How can a nanobody cover a surface that mixes greasy side chains, acidic groups and exposed backbone? This site on a PqqD family protein from Mesorhizobium has all three, and a binder must bury the nonpolar parts while supplying partners for any polar groups it takes away from water.

Target sequence: MYYKIREPVLYTGLEKQSVLLNLDSGGYFSANSVGDSILSILMKRPSTVEELTHEITLEYAISREIAERDIQGFVKDLVEQGLLETVDGRDGS

Starting nanobody: QVQLVESGGGLVQAGGSLRLSCAASGSDYTLYLMGWYRQAPGKQRELVAAIYLDRSANYADSVKGRFTLSRDNAKNTVYLQMNSLKPEDTAVYYCNVESFLIYWGQGTQVTVSS

Predicted complex (target, then binder):
């Protein structure tokens, strides 16, 4: 399952964190450096939890098992908040 | 979504003690960092103490030896034991926790009278 940032979401990176604004709801969210790393990948392309987990474990000292579980929870929460959406494939299907 | 419930603030005489608590709920994923910031009137918000998942902790120099931070990972709760309180410790204390997102409590007032 691929995740992508929804079109009506404003993303801006600050030094060790980032801000997301859901323009539909007005919801405002701050991410730390790890969360920003995940979001910057999603800004470039739709990604799976497995792909995100791989990239994060290359950069941060976190076990793959913990990273995968926490990234799964993270993307689920952001879908529920209207910041991410699921797509069937990388080309948006 | 993480929700934070702060407690334990109030009014205390100089030299006294208070214990702040902050319980995080609403998610099962890991809270890598928990802690407290404070903001006195007319000043910028400053770090008081932060504790990592392995329970290693950082303290501001102004509170070292007087404040102790601990966490209960089973309850996702952080505690700040504040001893030998001084009037300059008077501030609004904000709980801060991080997973991949950064969450803030609404703040609790601590007032230390001389």
């Amino acid at each position: 399952m691929y995740y992508k940032i929804r079109e009506p979401v404003l993303y801006t990176g600050l030094e060790k964190q980032s801000v997301l604004l859901n323009l539909d709801s007005g919801g405002y969210f701050s991410a730390n450096s790890v969360g920003d790393s995940i979001l910057s990948i999603l800004m470039k392309r739709p990604s799976t939890v497995e792909e995100l987990t791989h990239e994060i474990t290359l950069e941060y000292a976190i076990s793959r098992e913990i990273a995968e579980r926490d990234i799964q929870g993270f993307v689920k929460d952001l879908v529920e908040q209207g910041l991410l959406e699921t797509v069937d494939g990388r080309d948006g299907s | 979504q993480v929700q934070l419930v702060e407690s334990g603030g109030g009014l205390v005489q100089a030299g006294g003690s208070l214990r702040l608590s902050c319980a995080a709920s609403g998610s099962d994923y890991t809270l890598y960092l928990m802690g407290w910031y404070r903001q006195a009137p007319g000043k910028q918000r400053e770090l008081v103490a932060a504790i990592y998942l392995d329970r290693s902790a950082n303290y501001a120099d102004s509170v070292k030896g007087r404040f102790t931070l601990s966490r209960d990972n089973a309850k996702n709760t952080v505690y700040l034991q504040m001893n030998s309180l001084k009037p300059e410790d008077t501030a609004v204390y904000y709980c801060n926790v991080e997973s991949f997102l950064i969450y803030w409590g609404q703040g609790t007032q601590v007032t230390v009278s001389s």

All structures and outcomes here are computed predictions about the interface, with no experiments behind them. Numbering runs sequentially along each chain, without an antibody scheme, and residues belong to the binder unless marked as the target's.

In the starting model, CDR3 forms backbone hydrogen bonds with target Ser30 and Asn32 and sets Phe100 among hydrophobic helix residues, while CDR1 meets target Asp70 and Asp77. Each step alters the incumbent, the best design so far, and is judged against it. Substitutions carry forward only when the variant becomes the incumbent.

## Step 1: Tyr32 and Phe100

The first substitutions are Tyr32 to Val in CDR1 and Phe100 to Tyr in CDR3. Tyr32 touches target Ile62 and hydrogen-bonds to target Asp70, while Phe100 nestles among target Val34, Gly35, Ile38, Asp70, Ile71 and Phe74.

The pair is predicted to be strongly deleterious, and no reliable complex emerges. Valine gives up a hydrogen bond and tyrosine brings a hydroxyl into a mostly nonpolar pocket, so either could be responsible.

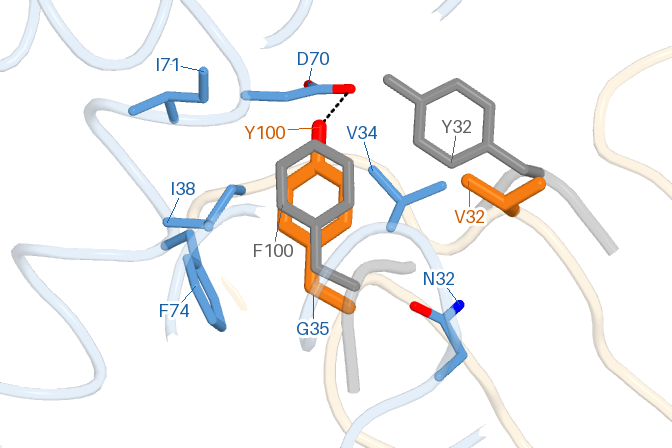
Phe100 to Tyr and Tyr32 to Val, with old side chains gray, new ones orange, and target residues including Ile38, Asp70 and Phe74 blue. Each close-up shows one of several predicted models, with close polar atoms joined by dashes; the discussion ignores those that don't recur across predictions.

## Step 2: Glu98

Glu98 to Arg replaces a CDR3 residue that hydrogen-bonds to target Asn32.

This is computed to be highly unfavorable, leaving the binding mode uncertain. Arginine's longer side chain cannot accept a hydrogen bond as glutamate's does, which may explain the loss.

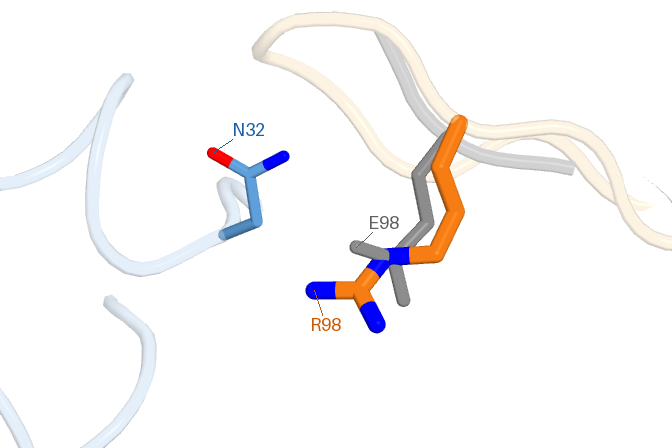
Glu98 to Arg beside target Asn32.

## Step 3: Thr30

Thr30 to Lys alters a CDR1 residue that holds target Asp70 through both backbone and side chain.

The substitution is predicted to be strongly deleterious, and the nanobody cannot be placed with confidence. Although lysine complements aspartate in charge, its distant amine probably cannot reproduce threonine's short hydrogen bond.

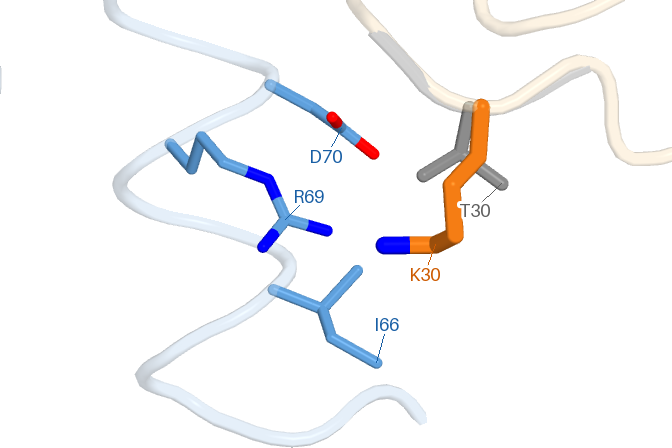
Thr30 to Lys, overlaid on the incumbent's pose near target Ile66, Arg69 and Asp70.

## Step 4: Ser27 and Leu101

Ser27 to Arg in CDR1 accompanies Leu101 to Gln in CDR3. The serine only grazes target Asp77, and the leucine rests against target Ala31 and Phe74.

Together they are computed to be very unfavorable, with no dependable pose. A polar amide may suit those nonpolar neighbors poorly, but the bulky arginine could equally be at fault.

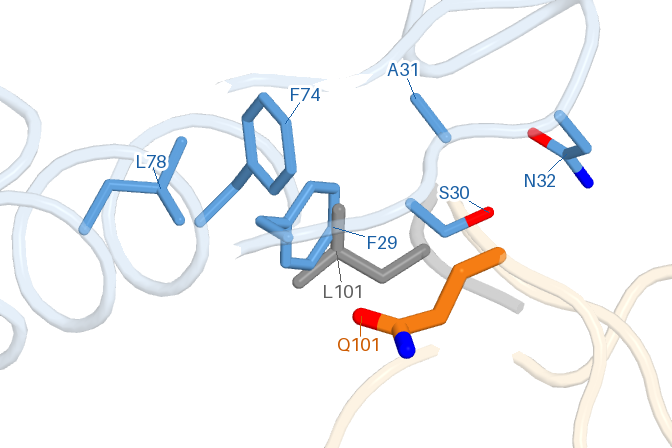
Leu101 to Gln near target Phe29, Ala31 and Phe74.

## Step 5: Leu101

Leu101 to Gly removes the side chain lying against target Ala31 and Phe74.

This is predicted to be beneficial, and the variant becomes the incumbent. Glycine only brushes the target, and Phe100 loses contact with target Gly35, but Gln1, Tyr29 and Tyr103 gain packing against target Gln81, Asp77 and Phe29, respectively. A smaller, more flexible residue may let its neighbors settle closer.

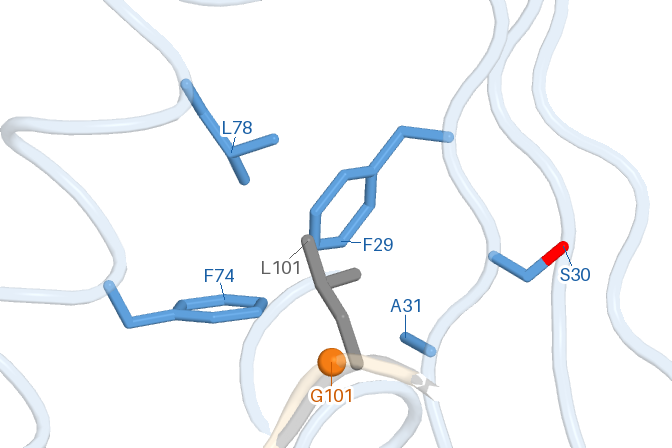
Leu101 to Gly near target Phe29, Ser30, Ala31 and Phe74.

## Step 6: Phe100 and Gly101

Phe100 to Glu and Gly101 to Glu replace the ring in the target's pocket and its lightly touching neighbor.

The result is computed to be strongly unfavorable, and no credible complex forms. Burying carboxylates among hydrophobic residues, close to acidic target Asp70, is likely to be costly.

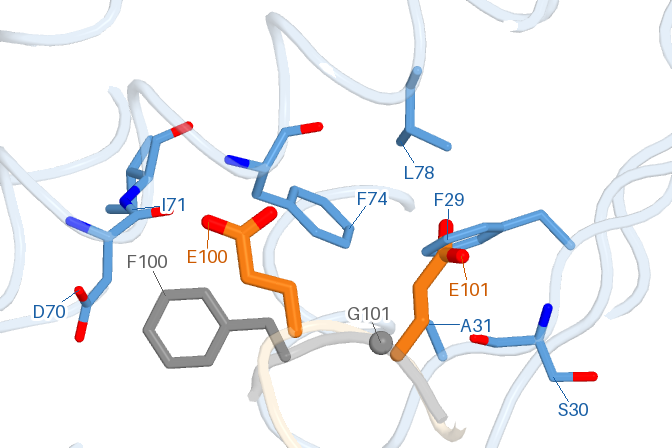
Phe100 to Glu and Gly101 to Glu, overlaid on the incumbent's pose near target Asp70, Ile71 and Phe74.

## Step 7: Ile102

Ile102 to Leu moves a methyl branch in CDR3. The isoleucine contacts target Gln17, Ser30, Ala31 and Asn32, and shares a backbone hydrogen bond with that serine.

The swap is predicted to be strongly deleterious. Leucine keeps the hydrogen bond and most contacts, losing only the packing against target Ser30. Isoleucine's beta branch may support an extended backbone, but the contacts alone do not explain so large an effect.

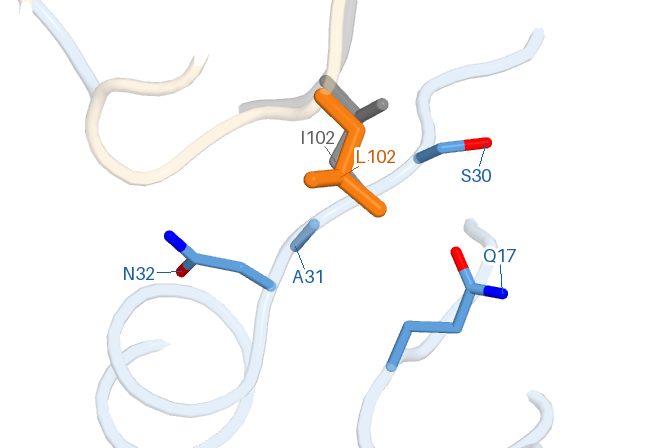
Ile102 to Leu against target Gln17, Ser30, Ala31 and Asn32.

## Step 8: Ser27 and Tyr29

Ser27 to His and Tyr29 to Asn both fall in CDR1. Ser27 has no lasting contact, while Tyr29 lies along target Asp70, Gly73 and Asp77, hydrogen-bonding to the last.

The pair is computed to be favorable, and both enter the incumbent. His27 touches target Gly73 and bonds to target Asp77, while Asn29 bonds to the backbone of target Asp70. New hydrogen bonds also link Tyr103 to target Asp77 and the Gln1 backbone to target Glu80. This wider polar network plausibly helps, though neither substitution can be credited alone.

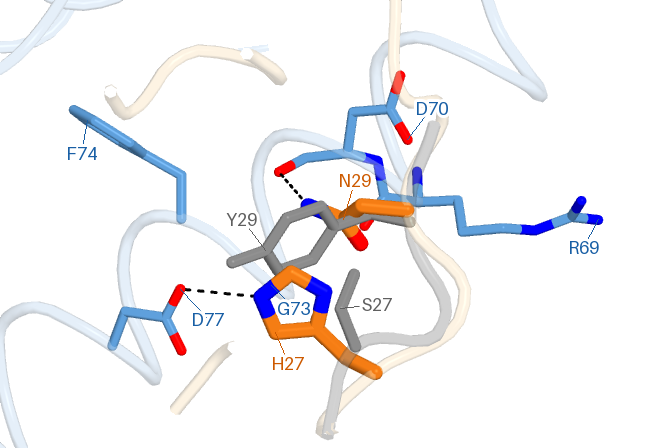
Ser27 to His and Tyr29 to Asn along target Asp70, Gly73 and Asp77.

## Step 9: Gly101 and Ile102

Gly101 to Ile is combined with Ile102 to Leu. The glycine skims target Ala31 and Phe74, and Ile102 lies along target Ser30 through Asn32.

This is predicted to be highly deleterious, with no trustworthy pose. Leu102 was already costly alone, so the share owed to Ile101 is unclear.

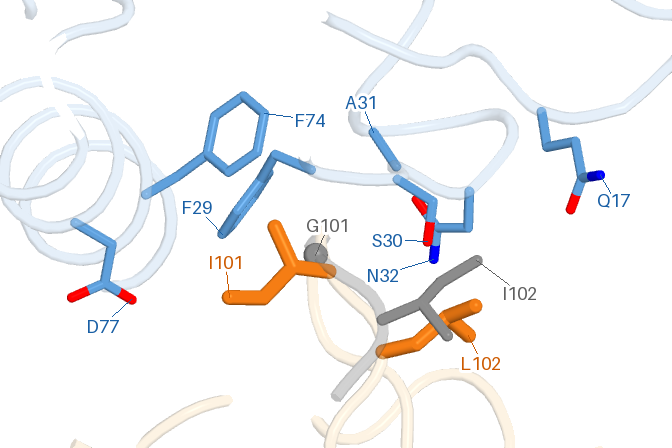
Gly101 to Ile and Ile102 to Leu near target Ser30, Ala31 and Phe74.

## Step 10: Thr30 and Gly101

Thr30 to Arg removes a hydroxyl bonded to target Asp70, while Gly101 to Ile adds bulk where glycine grazes target Phe74.

The combination is computed to be very unfavorable, and its placement is unresolved. Isoleucine may undo the close fit that glycine allows, but this step cannot separate the two substitutions.

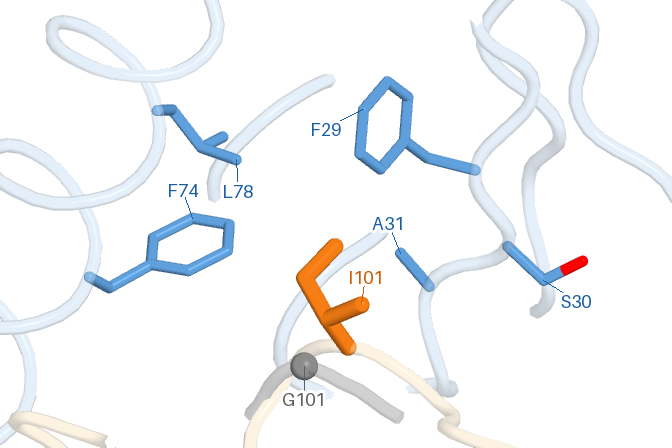
Gly101 to Ile near target Phe29, Ala31 and Phe74.

## Step 11: Thr30, Phe100 and Tyr103

Thr30 to Asn, Phe100 to Trp and Tyr103 to Arg come together. Thr30 holds target Asp70, Phe100 fills the pocket, and Tyr103 in CDR3 bridges target Phe29 and Asp77.

The trio is predicted to be strongly deleterious and yields no convincing complex. Tryptophan may be too large for the pocket, though all three positions had contacts to lose.

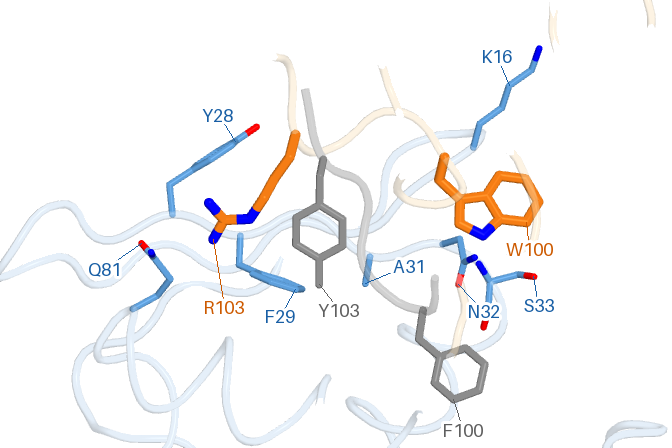
Phe100 to Trp and Tyr103 to Arg, overlaid on the incumbent's pose with target Phe29, Ala31 and Asn32.

## Step 12: Thr30

Thr30 to Arg now appears alone, replacing the residue that bonds to target Asp70 by backbone and hydroxyl.

It is computed to be unfavorable. Arginine retains the backbone bond and reaches target Ile66, which apparently does not repay the lost side-chain bond. The larger decline in step 10 suggests that Ile101 did additional harm there.

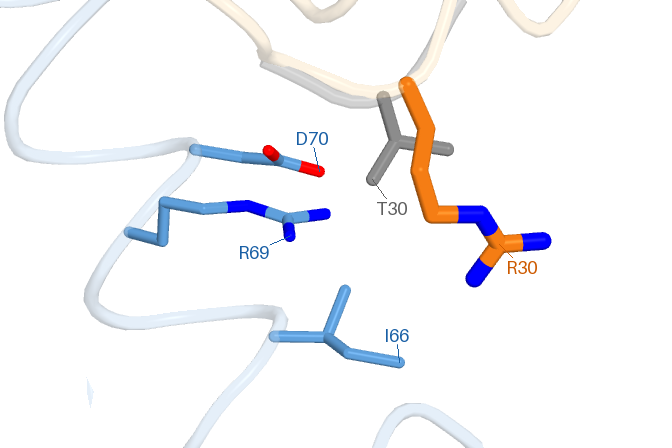
Thr30 to Arg near target Ile66, Arg69 and Asp70.

## Step 13: Asp28, Ser99 and Tyr103

Asp28 to Glu in CDR1 joins Ser99 to Arg and Tyr103 to Leu in CDR3. Asp28 just reaches target Arg69, the Ser99 backbone bonds to target Asn32, and Tyr103 contacts target Phe29 and Asp77.

The set is predicted to be highly deleterious, without a settled binding mode. Leucine cannot supply tyrosine's hydrogen bond, one of several possible causes.

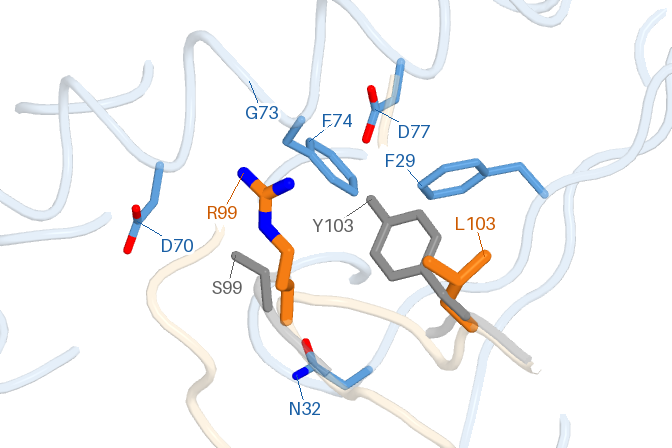
Ser99 to Arg and Tyr103 to Leu, overlaid on the incumbent's pose near target Phe29, Asn32, Asp70 and Asp77.

## Step 14: Thr30, Ile102 and Tyr103

Thr30 to Ser, Ile102 to Val and Tyr103 to Leu each shrink a side chain. The originals meet target Asp70, the target strand around Ser30, and target Phe29 and Asp77, respectively.

This is computed to be strongly unfavorable, and no pose is reliable. Individually modest losses of packing and hydrogen bonding may add up.

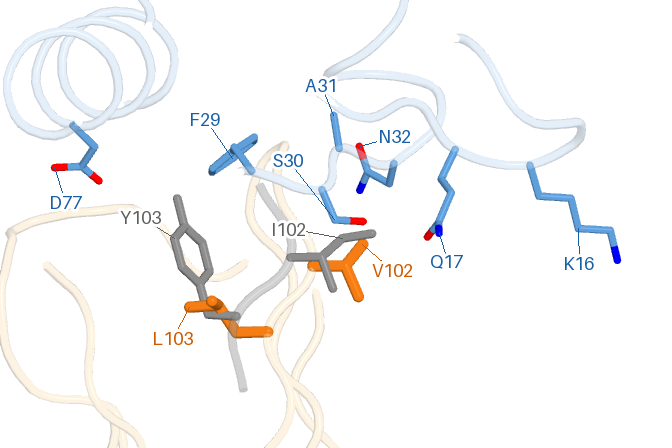
Ile102 to Val and Tyr103 to Leu near target Gln17, Phe29, Ser30 and Asp77.

## Step 15: Asp54

Asp54 to Gly changes a CDR2 residue with no persistent target contact.

The substitution is predicted to be strongly deleterious. Glycine makes no steady contact either, and Gln1 loses a hydrogen bond to target Gln81. A loosened loop is conceivable, but the contacts offer no clear explanation.

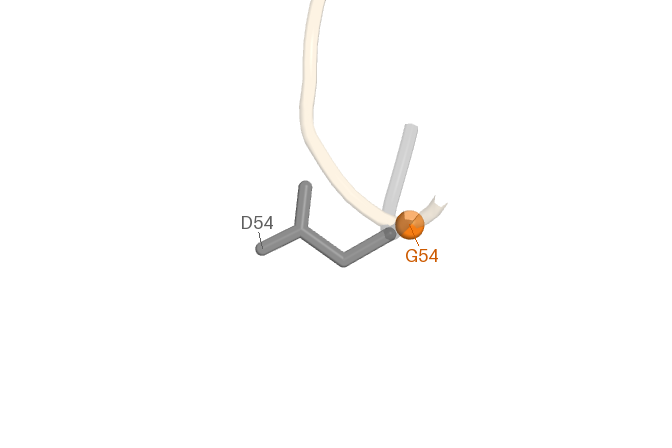
Asp54 to Gly, with no target residue near enough to draw.

## Step 16: Ser99

Ser99 to Arg enlarges a residue whose backbone bonds to target Asn32.

On its own it is computed to be very unfavorable. Arginine keeps that bond and leans on target Asp70, but Asn29 and Thr30 lose their hydrogen bonds to this aspartate. The new contact appears to displace more valuable ones.

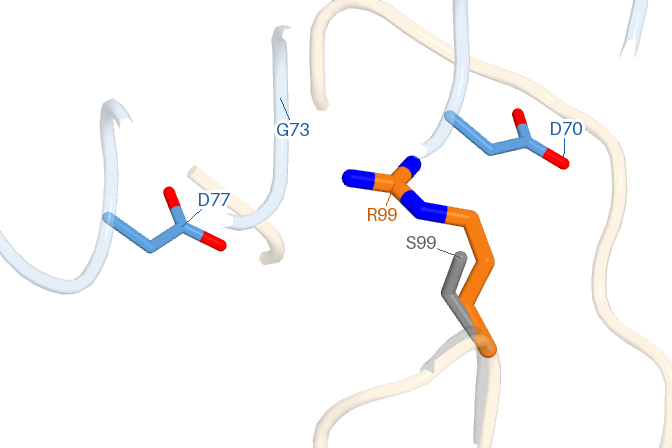
Ser99 to Arg near target Asp70, Gly73 and Asp77.

## Step 17: Asn29, Leu31 and Ala57

Asn29 to Arg and Leu31 to Phe in CDR1 accompany Ala57 to Pro in CDR2. Only Asn29 has a steady contact, touching target Asp70 and bonding to its backbone.

The combination is predicted to be beneficial, and all three enter the incumbent. Arg29 stretches across target Asp70 and Gly73 to form a salt bridge with target Asp77. His27 shifts its hydrogen bond from target Asp77 to target Glu80 and meets target Lys76, while Asp28 settles against target Arg69. The salt bridge is a plausible contributor, although Phe31 and Pro57, which lack steady contacts, could help by shaping the loops.

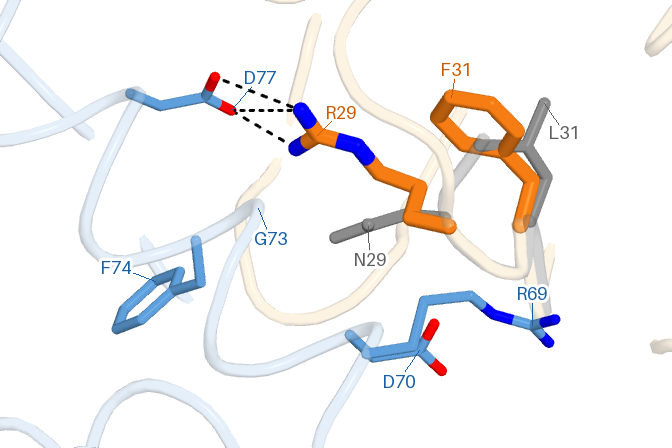
Asn29 to Arg and Leu31 to Phe, with target Asp70, Gly73 and Asp77.

## What the predictions favor

The best design comes from step 17 and carries Ser27 to His, Tyr29 to Arg, Leu31 to Phe, Ala57 to Pro and Leu101 to Gly. Its interface is modelled with confidence and predicted to be far better than the starting one.

Final nanobody: QVQLVESGGGLVQAGGSLRLSCAASGHDRTFYLMGWYRQAPGKQRELVAAIYLDRSPNYADSVKGRFTLSRDNAKNTVYLQMNSLKPEDTAVYYCNVESFGIYWGQGTQVTVSS

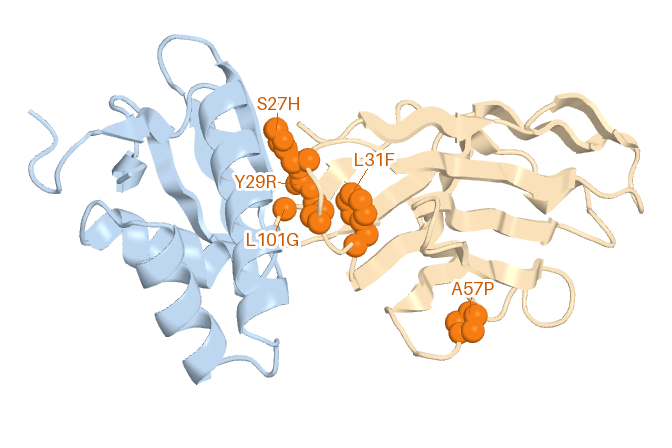
The final complex, with the target pale blue, the binder pale orange and side chains that differ from the start as orange spheres.

In CDR3, the predictions favor phenylalanine at 100 for the hydrophobic pocket, glycine at 101, and isoleucine at 102 along the target strand. Backbone hydrogen bonds hold this stretch, flanked by Glu98 bonding to target Asn32 and Tyr103 spanning target Phe29 and Asp77.

In CDR1, they favor well-placed hydrogen-bond donors along the acidic target helix: the hydroxyls of Thr30 and Tyr32 for target Asp70, Arg29 for target Asp77, and His27 for target Glu80. The preferences at 27, 29, 32 and 103 are less certain, since these positions changed only in combinations.

The models argue against adding positive charge merely because the site is acidic, as it fares poorly at 30, 98 and 99. They also disfavor leucine at 102, glycine at 54 and probably bulk at 101, and every variant that replaces Phe100, always alongside other substitutions, is predicted to be much worse.